Minibinder design against a bacterial multi-ubiquitin domain-containing protein

The starting design is a helical minibinder of 84 residues that lies against strands and loops of its target, a bacterial multi-ubiquitin domain-containing protein. All structures and binding outcomes here come from computational prediction, and none is measured.

Target sequence: MDKDKVKEIVFFIDKEQFKSTKQHLSVREILQDYAKEDPNETTLVLRKGNDLHKYTNLDEVITLENGMKFIAYHNGPTPVS

Starting design: SYIDEYLSNLSYSESMALLFEMATIAERAGAPKLVDEIDKTINYAVKIYLDSGLDPDEKFSEKDRKIIVKNRRYDLDEVLRLLQ

Co-folded model of the target and the binder:
């Protein structure tokens, strides 16, 4: 039996839909366990319409809401900057 | 309109995939107002999906589909034409 009693929460990473029974996930968990990305090479961004929120702390805990739209942005090399 | 007709033939899962593709097209076109309208449509679709208990492989009812698009159908038709 799941320890969480919260209904499934629907969120997205890029175009892919995910479900979680946990309302609270760290940035690291979202990148690593759901997006299957290396947290050290990927930046999690939350998109709300035209607003982007960049997460810089992998241990920050996000309170999930239905319809959250994340982007997993690769930190590729920046040639001069 | 195109968006009404298109969504009438798509399951929830297919509708969401389409809407995200449309958002990508609108973003690449530098059309932030269209991105915003598509995001609102996605939000309503998720809300209806969760409230109805719809199977992801099922289609929205006509009533729910109209709620999802509301007054945005003309803007969504514009983006859908670009996708074609």
């Amino acid at each position: 039996m799941d320890k969480d009693k919260v209904k499934e929460i629907v969120f997205f990473i890029d175009k892919e839909q995910f479900k979680s029974t946990k309302q609270h996930l760290s940035v690291r968990e979202i990148l690593q366990d759901y997006a299957k990305e290396d947290p050290n090479e990927t930046t999690l961004v939350l998109r709300k319409g035209n607003d982007l929120h960049k997460y810089t702390n992998l241990d920050e805990v996000i309170t999930l809401e239905n319809g959250m739209k994340f982007i997993a942005y690769h930190n590729g090399p920046t040639p001069v900057s | 309109s195109y968006i009404d007709e298109y969504l009438s033939n798509l399951s929830y899962s297919e509708s969401m995939a389409l809407l995200f593709e449309m958002a990508t097209i609108a973003e690449r076109a530098g059309a932030p107002k269209l991105v915003d309208e598509i995001d609102k449509t996605i939000n309503y679709a998720v809300k209806i999906y969760l409230d109805s208990g719809l199977d992801p492989d099922e289609k929205f009812s006509e009533k729910d589909r109209k709620i999802i698009v509301k007054n945005r159908r003309y803007d969504l038709d514009e983006v859908l034409r670009l996708l074609q």

From the binder's second helix, Y12 hydrogen bonds to target Q17, M16 rests on target F12, and F20 lies against target F12, K15 and K69. From the third, D39 forms a salt bridge with target R47, while N43 and Y49 hydrogen bond to target K69 and K19 respectively. Binder P32, I42, V46 and L50 add packing. Each mutation below changes the binder and is compared with the current lead, initially this design.

Following P32D and V46T, the binder is predicted to bind much more weakly. P32 had touched target N50, and V46 had covered target V10 and F12. The mutant has no reliable pose. A hydroxyl on that hydrophobic patch may be costly, but the two mutations cannot be separated.

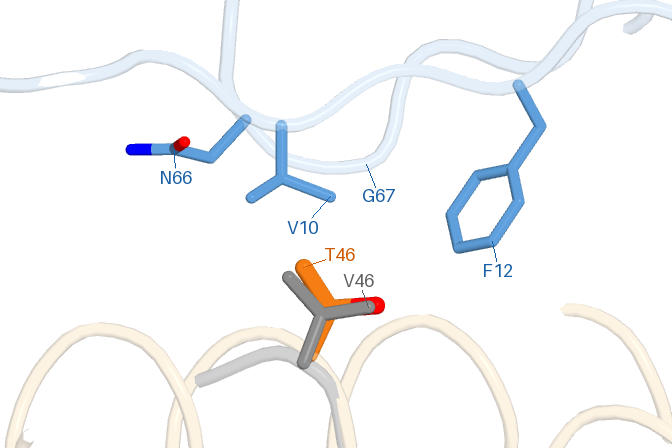
V46T overlaid on the earlier pose near target V10, F12, N66 and G67, with the old side chain gray, the new one orange and target residues blue. Here and below, any dashes link polar atoms that lie close in one sampled model; the text follows the consensus of the predictions, so the two can differ.

Predicted binding with F20M, I42S, D55K and P56E improves. M20 keeps target K15 and K69 but leaves F12, and S42 only grazes K69. In a binder loop, K55 makes no lasting contact, while E56 gains a hydrogen bond to target Q17 and a salt bridge with K19. These polar links may outweigh the lost packing, though no mutation is tested alone. This mutant becomes the current lead.

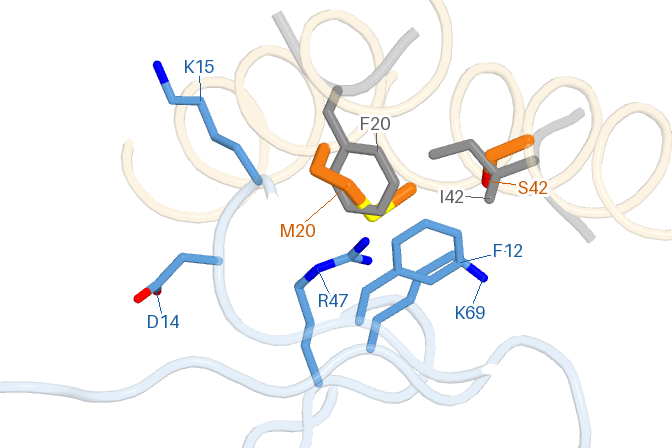
F20M and I42S beside target F12, D14, K15, R47 and K69.

The next model carries E27V and D75F, which appear to enhance binding greatly. In the second helix, E27 had leaned on target L52, whereas V27 just brushes target R47, G49 and N50. Position 75, in the fourth helix, has no steady target contact either way, and E56 loses its salt bridge. The contacts do not explain the gain. Both mutations are carried forward.

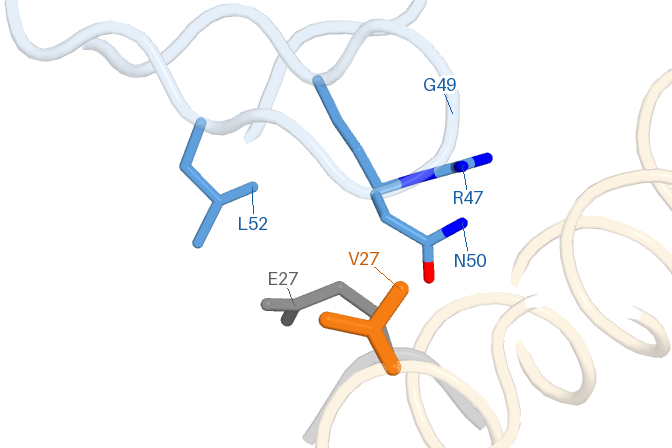
E27V beside target R47, G49, N50 and L52.

For M20K with Y49K, the computed verdict is a severely impaired binder. In the current lead, M20 lies on target F12, K15 and K69, and Y49 covers target V10 while bonding to K19. Both new lysines would face target lysines, so repulsion may be why no dependable pose emerges.

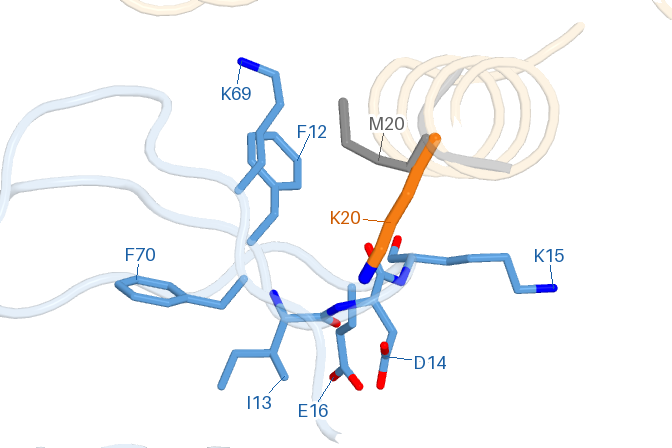
M20K overlaid on the earlier pose near target F12, K15 and K69.

After A17S, E21S, D39K and L50I, the binder is expected to bind far more weakly. A17 and E21 had contacted target K15, L50 target N66, and D39 had paired with target R47. The model finds no convincing placement. Reversing the charge opposite R47 is a plausible cause, though it is not isolated.

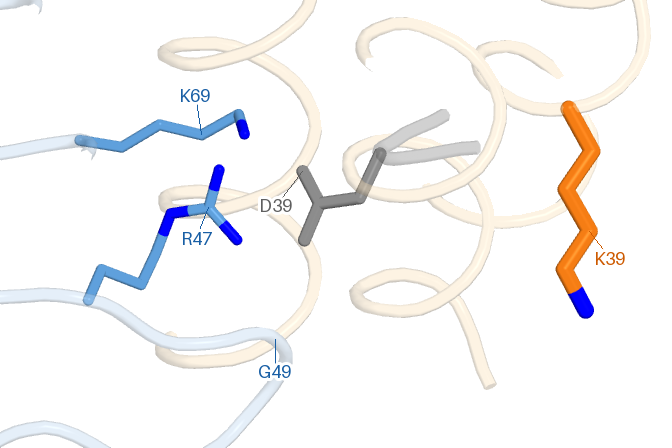
D39K overlaid on the earlier pose near target R47, G49 and K69.

Modeled binding with M20F, S42W, Y49A and L50V worsens. W42 reaches target F12 and K69 and bonds to the G67 backbone, while F20 shifts to target D14 and K15, and V50 to target V10. A49 loses contact, and the hydrogen bonds from binder N43 and E56 disappear. The added bulk apparently fails to make up for these losses.

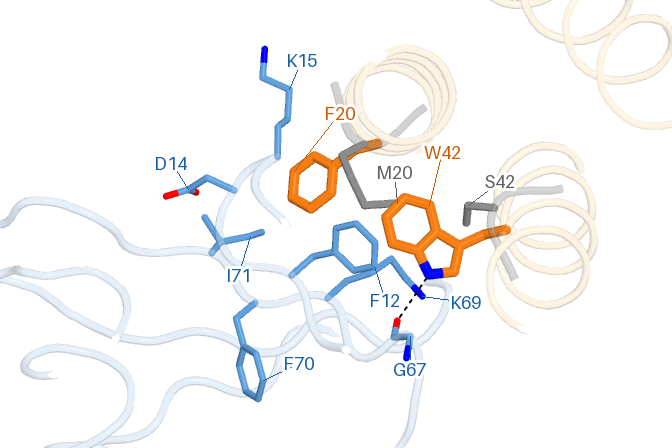
M20F and S42W beside target F12, D14, K15, G67 and K69.

Y12H, modeled alone, appears to impair binding. Histidine still hydrogen bonds to target Q17 but no longer packs against it, and the backbone of binder P32 loses a bond to target N50. The smaller ring probably covers Q17 less well.

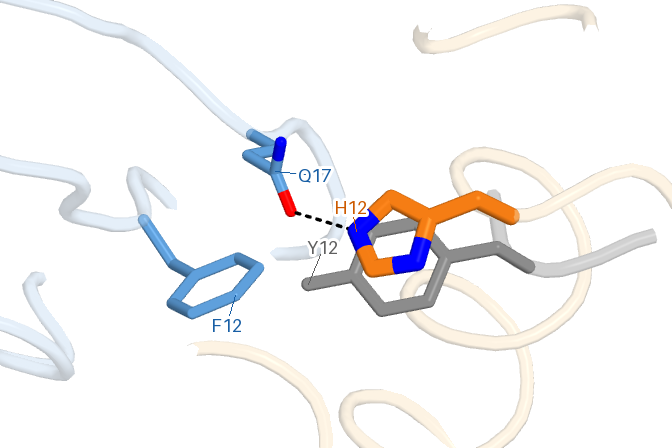
Y12H beside target F12 and Q17.

The mutant with M20F, S42D, L50N and N71R is predicted to be a much poorer binder. D42 gains a salt bridge with target K69, N50 of the binder bonds to target N66, and R71 makes no steady contact. F20 again trades target F12 and K69 for D14, and the P32 backbone bond is lost. New polar pairs evidently do not guarantee a better design.

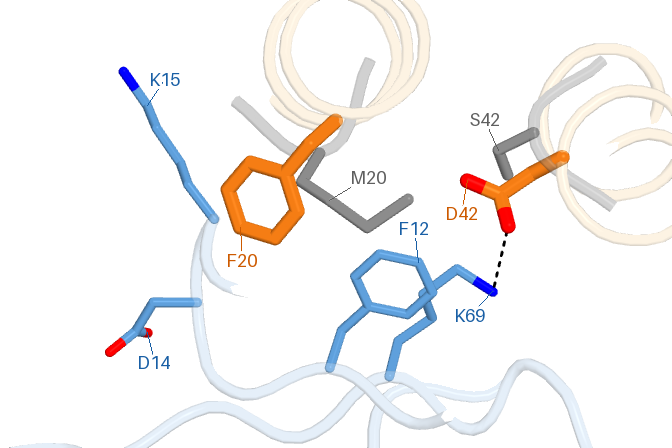
M20F and S42D beside target F12, D14, K15 and K69.

Following Y49K alone, the binder is predicted to bind more weakly. The tyrosine's packing on target V10 and bond to K19 give way to a lysine that lies along target Q17, close to the positive K19. Both lost contacts and repulsion probably contribute.

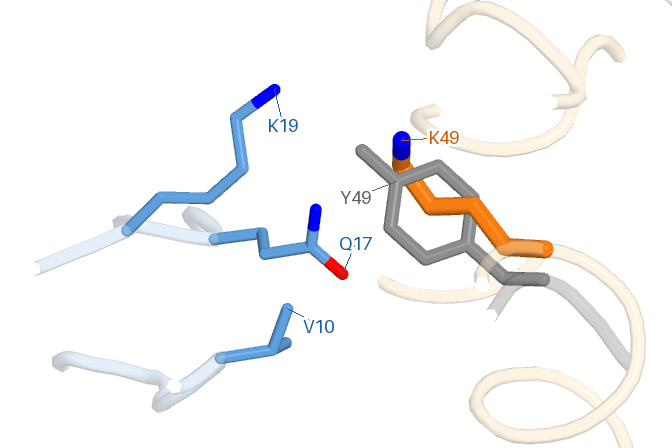
Y49K beside target V10, Q17 and K19.

Computed binding with Y49W and L50A worsens sharply. W49 rests on target V10 and K19 without the tyrosine's hydrogen bond, and A50 no longer reaches target N66. Bonds from binder E56 and the P32 backbone also go. An aromatic ring alone may not suffice at 49, although the shortened neighbor could share the blame.

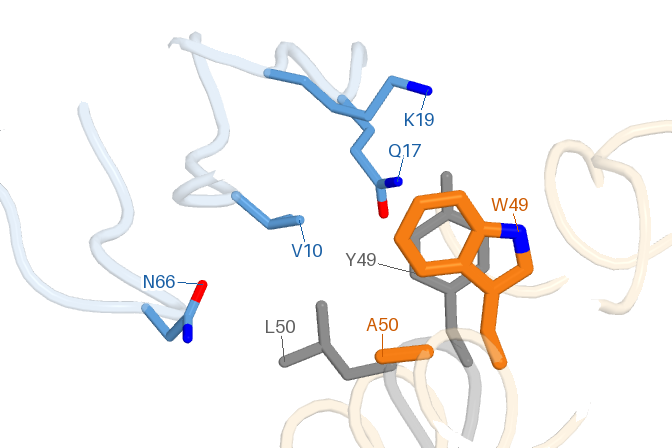
Y49W and L50A beside target V10, Q17, K19 and N66.

Modeled by itself, M20K appears to impair binding severely. No trustworthy pose remains, so this mutation is enough to produce the kind of collapse seen when it accompanied Y49K. The site between target F12, K15 and K69 seems to accept a nonpolar chain but reject another positive charge.

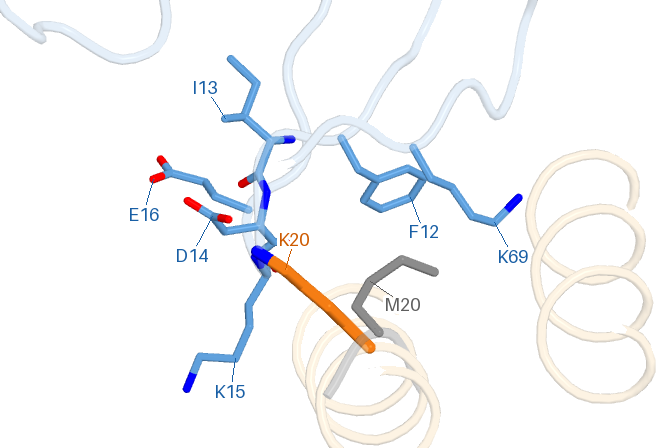
M20K overlaid on the earlier pose near target F12, D14, K15 and K69.

For Y12F, the predicted verdict is a greatly impaired binder. Phenylalanine still packs against target Q17 but lacks the hydroxyl to bond with it. Since histidine kept the bond and cost less, the bond seems to matter more than the packing, and tyrosine supplies both.

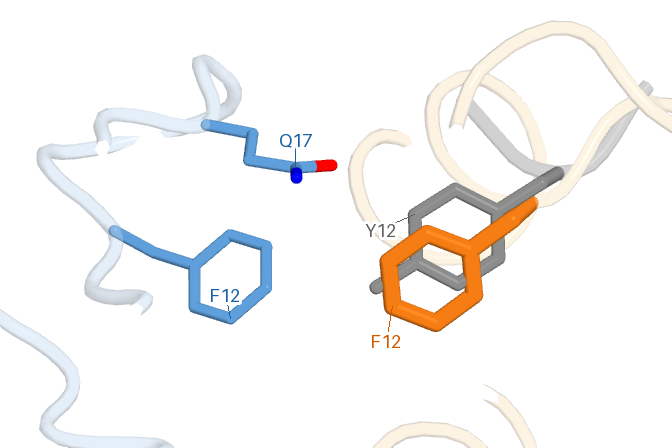
Y12F beside target F12 and Q17.

With A17V, A23V, V35A and Y49M, the binder is expected to bind more weakly. V17 stays on target K15. At a target loop, V23 gains contact with G49 while A35 loses it, and the salt bridge from binder D39 to target R47 breaks. M49 keeps target V10 but not the bond to K19. These lost polar links may outweigh the new contacts around target N50.

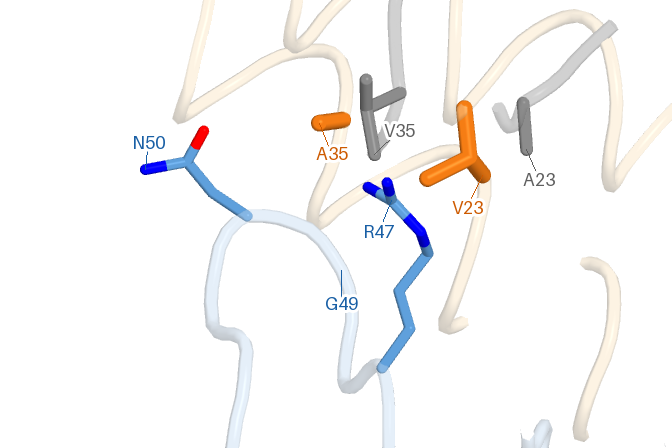
V35A and A23V beside target R47, G49 and N50.

Predicted binding with R72L improves. This fourth-helix position has no steady target contact before or after, so the interface offers no direct explanation. Leucine might stabilize the binder, or losing a positive charge might suit this lysine-rich target face. The mutant becomes the current lead.

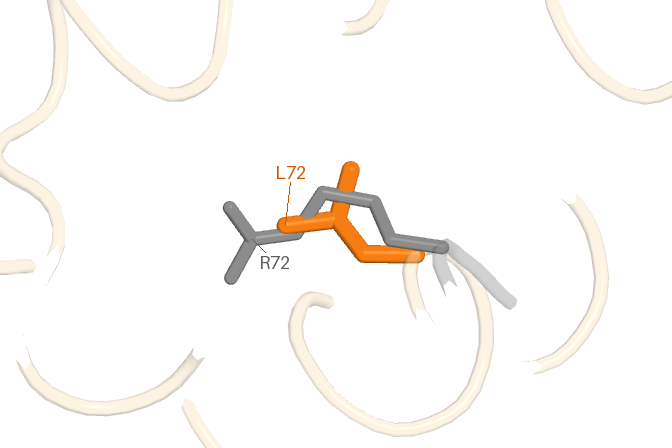
R72L, with no target residue near enough to draw.

The next model combines Y12Q, D39R, Y49H and L50F, which appear to impair binding greatly. The replaced residues had engaged target Q17, R47, K19 and N66 respectively, and no reliable pose survives. Arginine facing target R47 is likely unfavorable, but both interface tyrosines are lost too.

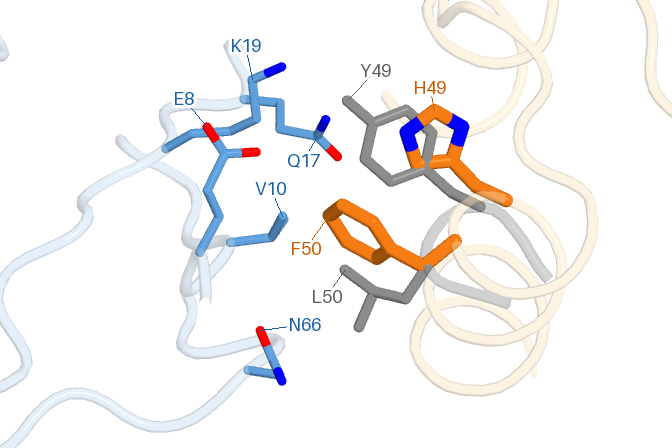
L50F and Y49H overlaid on the earlier pose near target V10, Q17, K19 and N66.

For P32S with L50V, the computed verdict is a roughly equivalent binder. S32 grazes target N50 as the proline did. V50 only skims target V10 and N66, where leucine had rested on N66. Both positions seem to allow some variation, and the current lead stays.

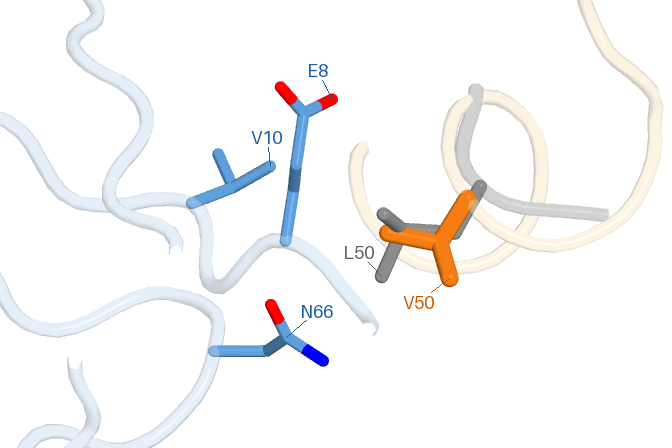
L50V beside target E8, V10 and N66.

Following Y12H, V35A, D39K and E56K, the binder is predicted to bind far more weakly. It adopts a different pose, with H12 on target Y73, K56 paired with target D14 and E37, and A35 and K39 out of contact. The new salt bridges probably reflect displacement after the original anchors are lost.

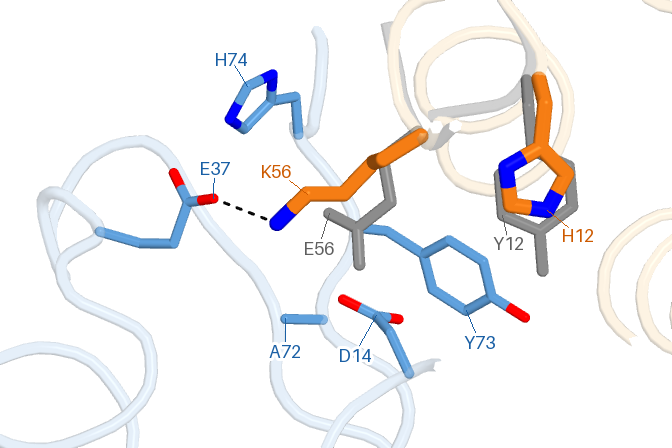
E56K and Y12H near target D14, E37 and Y73, with the old binder overlaid on the new pose.

Modeled binding with A17Q and M20W holds about level. Q17 of the binder stays on target K15. W20 keeps the methionine's contacts and adds target D14 and I71, while binder V35 loses target N50. The site apparently has room for a large ring, but the wider contact brings no clear gain, and neither mutation is kept.

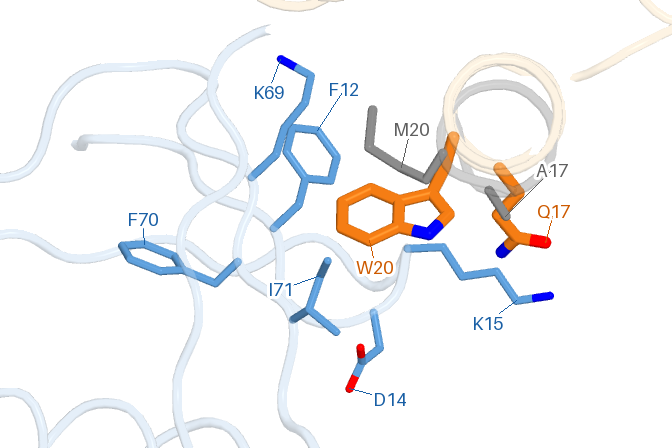
M20W and A17Q beside target F12, D14, K15, K69 and I71.

The best design overall is the R72L mutant, which also carries F20M, E27V, I42S, D55K, P56E and D75F. It has a confidently modeled interface and is predicted to bind far better than the start.

Final design: SYIDEYLSNLSYSESMALLMEMATIAVRAGAPKLVDEIDKTSNYAVKIYLDSGLKEDEKFSEKDRKIIVKNLRYFLDEVLRLLQ

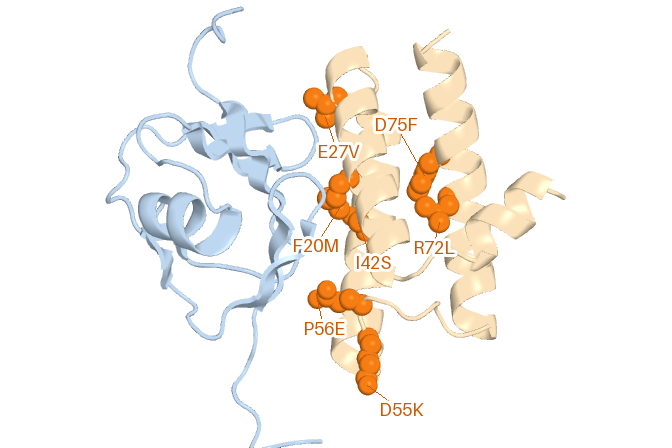
The final complex, with the target pale blue, the binder pale orange and side chains that differ from the start as orange spheres.

The predictions favor a binder that covers target V10 and F12 with hydrophobic groups and meets the surrounding polar residues with matching partners. Single mutations best support tyrosine at 12 for target Q17, tyrosine at 49 for target V10 and K19, and a nonpolar residue such as methionine at 20, between target F12, K15 and K69. Binder M16 and V46 also cover target F12, and V35 meets the target loop at G49 and N50. With less direct evidence, the models favor acidic D39 opposite target R47, E21 opposite K15 and E56 near Q17, with N43 bonding to target K69.

Binder positions 17, 32 and 50 tolerate some change, and gains can involve positions off the interface, such as 72. The predictions argue against positive charges at 20, 49 and probably 39, against removing the hydroxyl of Y12, and against judging a mutation only by the contacts it adds.